The binder covers a surface of a cytoplasmic glycerophosphodiester phosphodiesterase from Lentisphaerota where strands, loops and short stretches of helix bring aromatic, polar and charged side chains together.

Target sequence, possibly a single domain: MRFLHNGVTGHRGNPEEVPENTLPGFENAIALGVDFLETDVRESADHVLFLCHDATTGRTCGTDLVIAETEAAELRKLNAACGFAQGVSMPIPTLDELLALVASHSRIRLSLQPKCPAVGAICEAVKKVNLTNRIAFNDGNFDWIAEAKERIPEAVIFYDTYGIEQLEHGIGRAKAAGFHGIVAHKGSLTRERVDAVIAEGLEPGVWVVNDEAEMRRFFEMGVFRVYTDRPALALALKKEWKCAESPE

Starting design, a 64-residue minibinder: METYPTLDEAIEAARREYEEEEGIDADDQYYNPDLNLLKIENGDEAVLIYRDGDDYAFELIELP

Backbone model:
Amino acid sequence: MRFLHNGVTGHRGNPEEVPENTLPGFENAIALGVDFLETDVRESADHVLFLCHDATTGRTCGTDLVIAETEAAELRKLNAACGFAQGVSMPIPTLDELLALVASHSRIRLSLQPKCPAVGAICEAVKKVNLTNRIAFNDGNFDWIAEAKERIPEAVIFYDTYGIEQLEHGIGRAKAAGFHGIVAHKGSLTRERVDAVIAEGLEPGVWVVNDEAEMRRFFEMGVFRVYTDRPALALALKKEWKCAESPE
Amino acid sequence: METYPTLDEAIEAARREYEEEEGIDADDQYYNPDLNLLKIENGDEAVLIYRDGDDYAFELIELP
């Protein structure tokens, strides 16, 4: 089955309702029925793969450690649910823990954004659990996602683009590299650019879209691959849009 | 919204605003010309520099 119209992506899980990049947040997003989870992978000083967007832990944990310079045992003491609710603690997850969660479900897919050069280690973790057919990679660092594609040829690869020039040049690069799609910053993605991506056989996506009117606008352009902190809203709108699409 | 006649002027204006608004030292800010992105090394956000007609503007964005 082709999923060109499928791609509502829980950006770091479901940050609107549960702290970002936590196992409860990923479970919550799965229960909502997202098409993909998305997460950020970093490496500790002793080479354990952790799920965290920032290079440091201050914003999400309230204690500021540099992940690449800190051992896993110290990172595991932190509360990634800092400030969420009184008495609630959630450790920073490892990639292995998220892969086990995904493996326990039959259909959910996972998009991994490498935030470190340890692409080889990430690919080995994916291969070890036989999830290469449900794992995608996304990033703006072309060399890192090209390495992921080389190491896992069957992996779905999305090239993240930020500005208009990167998007316009990125179409040819992504096609030549055999990537599956481009996920563009919402400010760069017009109807004409969506059409250009599709004309080259790539799947268009957009990041990060949290505003309802913006979500509707992208759905009307045929862009359903939406990275969002509000997956419940995106899923509800997607149902309405598909129902409305039929009346003719 | 404020616009600037050159890319360098927009970058410099973004550096000043980012430093003043976010309290981030200029030494922790990195401009990526391939992405037109002013990043802080340890942040969740970045400033995207973009063309606005013949001028340039910038916008704070959440990173993917």

Every structure and outcome here reflects a computational prediction of the interface, with nothing measured in a laboratory. Each round mutates the template, meaning the best design so far, and is compared with it. Mutations are always in the binder, and carry forward only when the variant becomes the template.

## Round 1: Positions 44 and 48

Asp44 goes to Ser and Leu48 to Val. Asp44, in a loop, forms salt bridges with the target's Arg12 and Arg59 but lies near its acidic Glu20 and Asp54. Leu48, on a strand, packs against target Tyr162.

The predicted effect is negative. The variant has no reliable placement, so its contacts cannot be read, and either shortened side chain could be responsible.

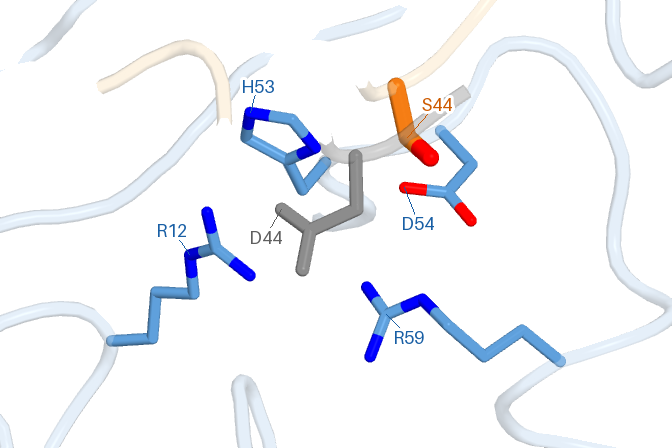
Asp44 to Ser near target Arg12, Asp54 and Arg59, with the old side chain gray, the new one orange and target residues blue. These views use one predicted model apiece and draw its polar contacts as dashes; the discussion ignores those that don't recur across predictions.

## Round 2: Positions 37 and 42

Leu37, a strand residue resting on target Tyr162, becomes Ile. Asn42, a loop residue against target Thr56, becomes Leu.

This pair comes out behind in the prediction, with no dependable binding position. Ile branches closer to the backbone than Leu and may fit the tyrosine less well.

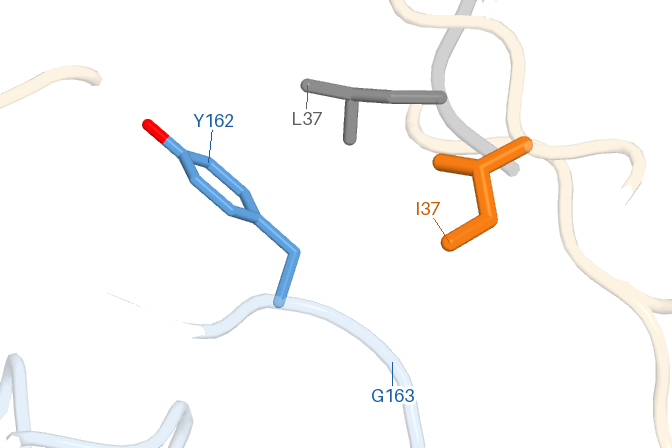
Leu37 to Ile, overlaid on the template's pose, beside target Tyr162 and Gly163.

## Round 3: Positions 44 and 62

The mutations are Asp44 to Val and Glu62 to Trp. Asp44 pairs with the target's arginines, while Glu62, on a strand, sits near the like-charged target Asp229.

Predicted binding is reduced, and the placement is again uncertain. Removing a repulsion should help in principle, but tryptophan's bulk might cost more.

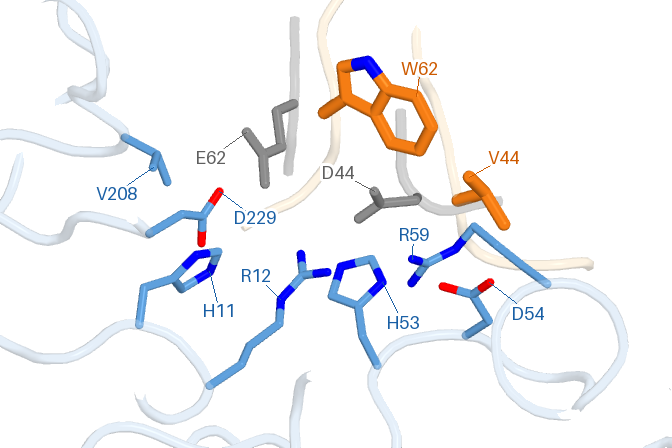
Asp44 to Val and Glu62 to Trp, with target Arg12, Arg59 and Asp229.

## Round 4: Positions 37 and 48

Leu37 changes to Asn and Leu48 to Lys. Both leucines lie against target Tyr162.

The variant is a poorer predicted binder and finds no convincing pose. Polar and charged groups probably make weak substitutes for hydrocarbon around this ring.

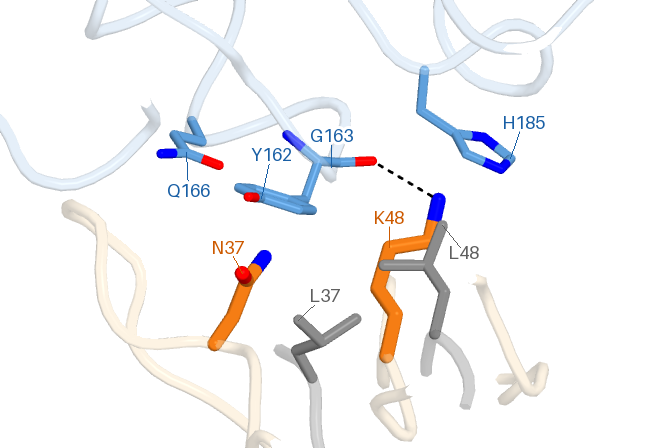
Leu37 to Asn and Leu48 to Lys around target Tyr162 and His185.

## Round 5: Positions 44 and 64

Asp44 and Pro64 both become Ile. Asp44 holds its salt bridges. Pro64, the C-terminal residue, touches target Tyr162 and Trp207, and its backbone hydrogen-bonds to target His53 and Lys115.

The pair is predicted to strengthen binding, and becomes the template. Ile64 packs against target Asp160, Tyr162, Trp207 and Tyr227, plausibly filling this aromatic pocket more fully. Ile44 rests on target Asp54, giving up both the salt bridges and the repulsion, so those bridges appear dispensable here. The binder's Asn42 and Leu63 also gain backbone hydrogen bonds.

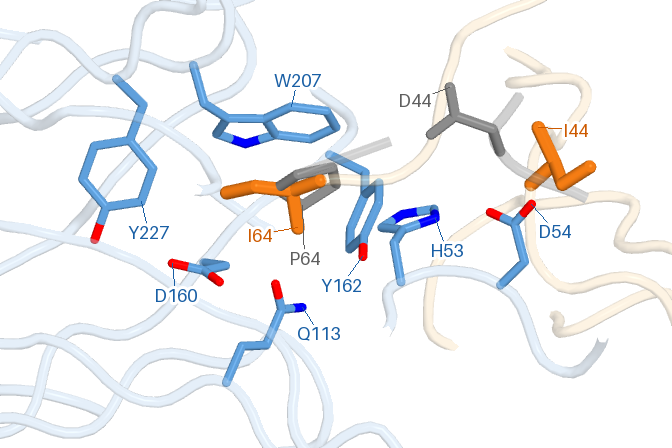
Pro64 to Ile and Asp44 to Ile, with target Asp54, Tyr162, Trp207 and Tyr227.

## Round 6: Positions 22, 25 and 35

Glu22 goes to Tyr, Asp25 to Lys and Leu35 to Met. Only Leu35, in a loop, has a steady target contact, with Tyr162.

Predicted binding is greatly improved, and this is the new template. Met35 reaches target Gly140 and Gln166 as well as Tyr162, and the neighboring Asp34 gains a salt bridge with target Arg173. Methionine's flexible chain may suit this spot, though the other mutations, still out of contact, could contribute.

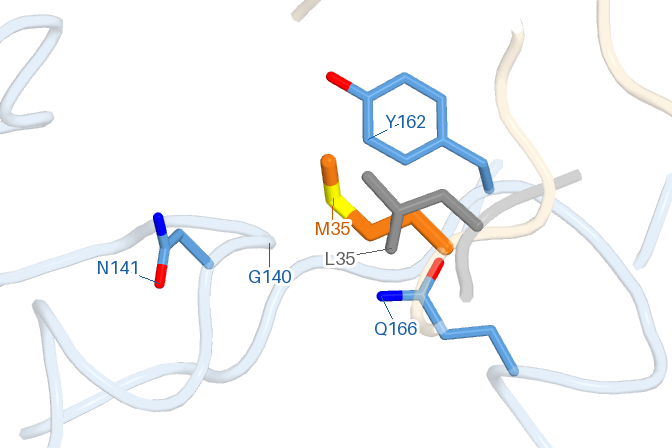
Leu35 to Met among target Gly140, Tyr162 and Gln166.

## Round 7: Positions 34 and 43

Asp34, the partner of target Arg173, becomes Ile. Gly43, in a loop that grazes target His53, Asp54 and Ala55, becomes Phe.

The predicted effect is strongly negative. Ile34 only brushes target Tyr159 and Gln166, Phe43 makes no lasting contact, and the binder's Asn42 and Ile64 lose backbone hydrogen bonds. Both the missing salt bridge and the loss of glycine's flexibility may matter.

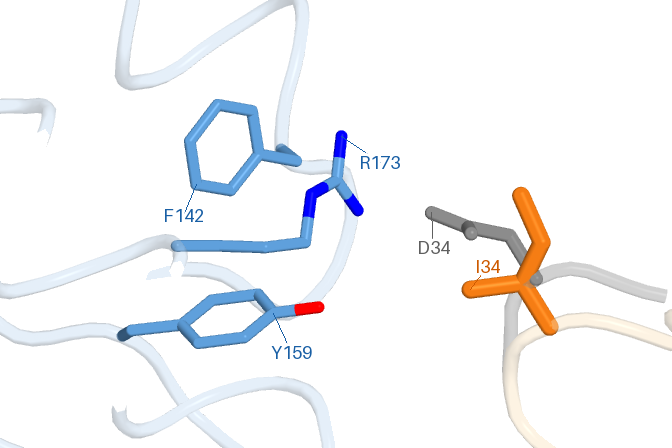
Asp34 to Ile near target Phe142, Tyr159 and Arg173.

## Round 8: Positions 18 and 50

Tyr18, on a helix and without steady target contact, changes to Leu. Tyr50, on a strand and just skimming target Glu165, changes to Asn.

The variant comes out ahead in the prediction and takes over as template. Asn50 packs on target Gly163 and Ile164 and hydrogen-bonds to Ser188 and the Ile164 backbone. The binder's Asn36, Leu48 and Arg51 gain contacts with target Glu165, His185 and Ile164, respectively. A compact amide may let the strand settle closer, but Leu18 could share the credit despite making no contact.

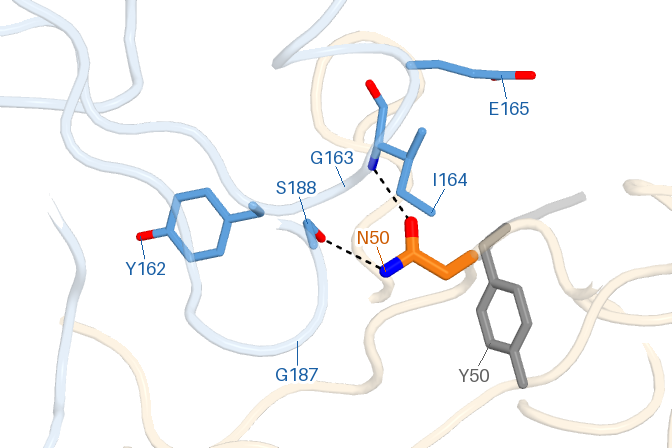
Tyr50 to Asn beside target Gly163, Ile164, Glu165 and Ser188.

## Round 9: Positions 50 and 64

Asn50 goes to Ser and Ile64 to His. The former bonds to target Ile164 and Ser188, and the latter occupies the aromatic pocket.

Together they are predicted to weaken binding. Ser50 loses steady contact, while His64 stays against the rings and hydrogen-bonds to target Asp160. Burying a polar ring may cost more than that bond repays, although Ser50 is also a suspect.

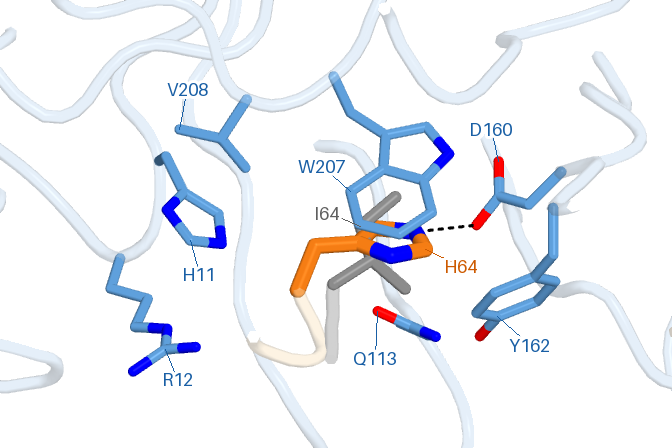
Ile64 to His among target His11, Asp160, Tyr162 and Trp207.

## Round 10: Positions 37 and 63

Leu37, against target Tyr162, becomes Arg. Leu63, a loop residue whose backbone bonds to target Arg12 and His53, becomes Ile.

The result is a far poorer predicted binder. Arg37 packs on Tyr162 and hydrogen-bonds to it, while Ile63 keeps the His53 bond but loses Arg12. A partly buried charge beside the tyrosine is a plausible cause.

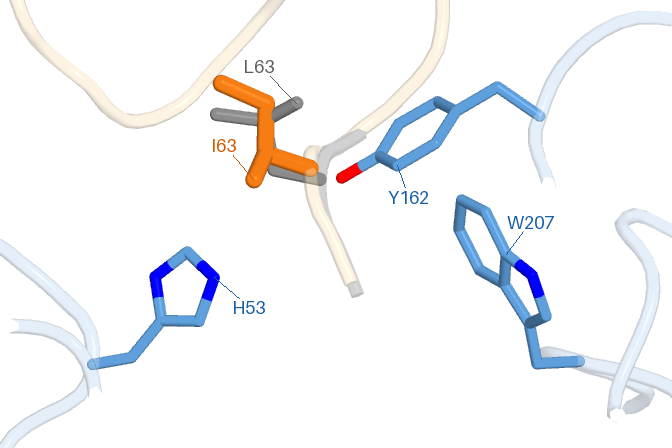
Leu63 to Ile near target His53, Tyr162 and Trp207.

## Round 11: Positions 21 and 42

The mutations are Glu21 to Arg and Asn42 to Thr. Glu21, on a helix, has no steady target contact, and Asn42 rests on target Ala55 and Thr56.

Predicted binding is essentially unchanged. Arg21 stays out of contact, and Thr42 makes a backbone hydrogen bond with Ala55, which may offset the one lost between binder Asn36 and target Glu165.

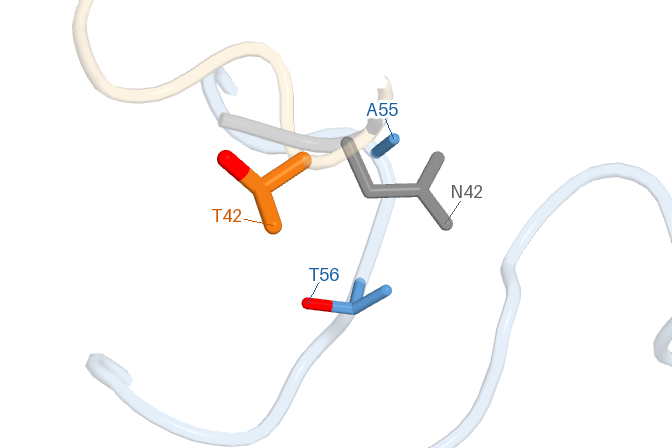
Asn42 to Thr beside target Ala55 and Thr56.

## Round 12: Positions 35, 36 and 50

Met35 goes to Lys, Asn36 to Gly and Asn50 to Glu. Met35 touches target Gly140, Tyr162 and Gln166, Asn36 bonds to Glu165, and Asn50 bonds to Ile164 and Ser188.

The variant falls far behind in the prediction. Lys35 keeps methionine's contacts, Gly36 has none, and Glu50 loses Ser188. Binder Arg51 also loses a salt bridge with target Glu168. New charges in close-packed sites, or a strand loosened by glycine, could explain the drop.

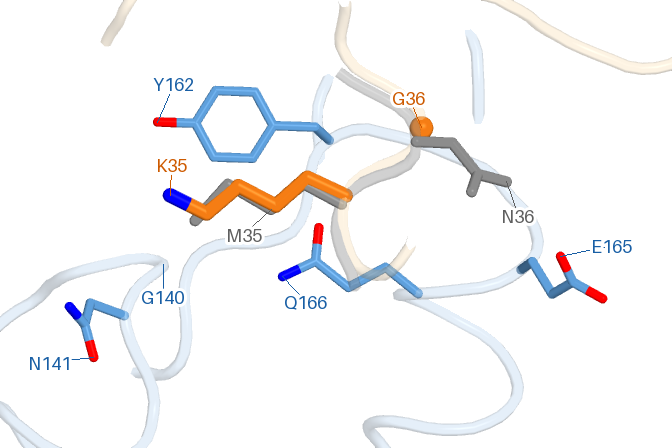
Met35 to Lys and Asn36 to Gly, with target Gly140, Tyr162, Glu165 and Gln166.

## Round 13: Positions 35 and 56

Met35, against target Gly140, Tyr162 and Gln166, changes to Val. Tyr56, a strand residue grazing target Glu165, changes to Thr.

Predicted binding is sharply reduced, and no trustworthy pose emerges. Valine may be too short to replace methionine, or losing Tyr56 may unsettle the binder's own sheet.

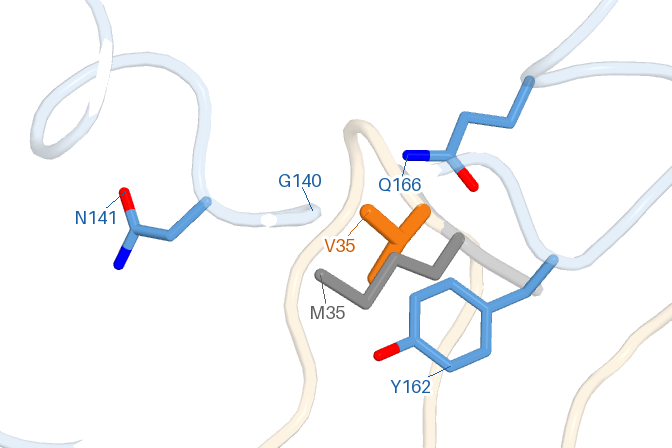
Met35 to Val near target Gly140, Tyr162 and Gln166.

## Round 14: Positions 15 and 50

Arg15, a helix residue without steady target contact, becomes Ile. Asn50, bonded to target Ile164 and Ser188, becomes Phe.

The predicted effect is about neutral. Ile15 stays out of contact, and Phe50 merely brushes target Glu165. Binder Leu48 shifts toward target Gly163, and Ile64 regains a backbone bond to Tyr162. Asn50's hydrogen bonds therefore seem replaceable, which tempers the reading of round 8.

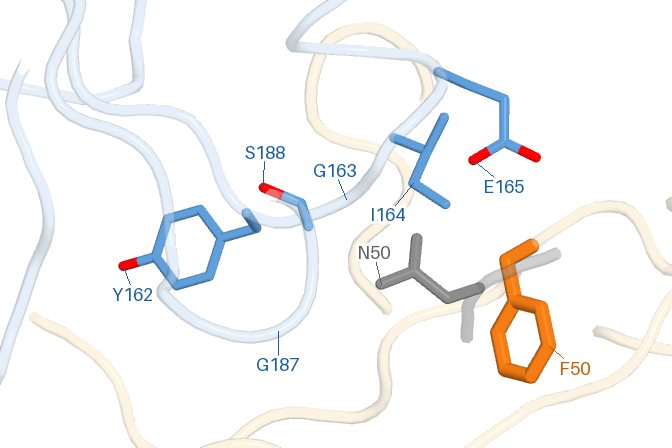
Asn50 to Phe beside target Ile164, Glu165 and Ser188.

## Round 15: Positions 45 and 56

Glu45 goes to His and Tyr56 to Trp. Both lie on strands, and their only contact is Tyr56's light touch on target Glu165.

The variant comes out level in the prediction. His45 makes no steady contact and Trp56 still grazes Glu165, so the interface probably changes little.

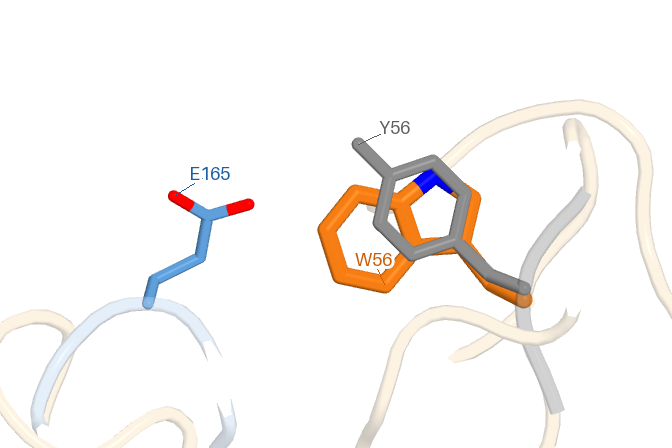
Tyr56 to Trp near target Glu165.

## Round 16: Positions 42 and 63

Asn42, against target Ala55 and Thr56, becomes Phe. Leu63, backbone-bonded to target Arg12 and His53, becomes Ile.

Predicted binding stays about the same. Phe42 additionally reaches target Val66, while Ile63 loses the Arg12 bond and packs on His53 and Tyr162. Since Ile63 is tolerated here, Arg37 is the likelier cause of the drop in round 10.

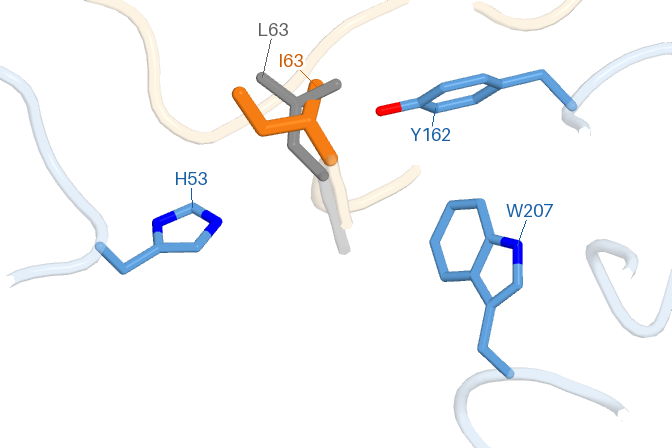
Leu63 to Ile, with target His53, Tyr162 and Trp207.

## What the target wants

The best design is the template from round 8, which carries the mutations of rounds 5, 6 and 8. It is a far better predicted binder than the start, with a confidently modelled interface.

Final sequence: METYPTLDEAIEAARRELEEEYGIKADDQYYNPDMNLLKIENGIEAVLINRDGDDYAFELIELI

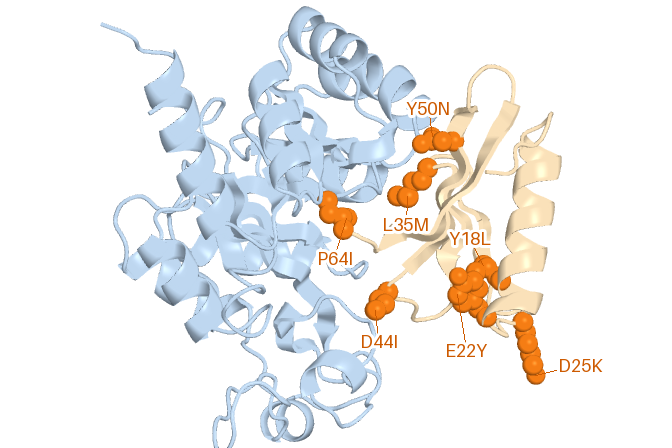
The whole final complex, with the target pale blue, the binder pale orange and side chains that differ from the start as orange spheres.

The predictions favor hydrophobic packing around target Tyr162, supplied by the binder's Met35, Leu37, Leu48, Ile61 and Ile64. They favor a long, uncharged side chain at 35 and an aliphatic one at 64, in the pocket by target Trp207 and Tyr227. The backbone of the last two binder residues adds hydrogen bonds to target Arg12, His53 and Lys115.

Around this core, the best design pairs Asp34 with target Arg173 and Arg51 with target Glu168, and keeps Gly43 beside Ile44. Position 50 accepts Asn or Phe, position 42 accepts Asn, Thr or Phe, and position 56 accepts Tyr or Trp.

Because mutations came in groups, individual blame remains an inference. The predictions nonetheless argue against charges at 35, 37 and 48, shortening 35 or 48, replacing Leu37, and changing Asp34 and Gly43 to hydrophobic residues together.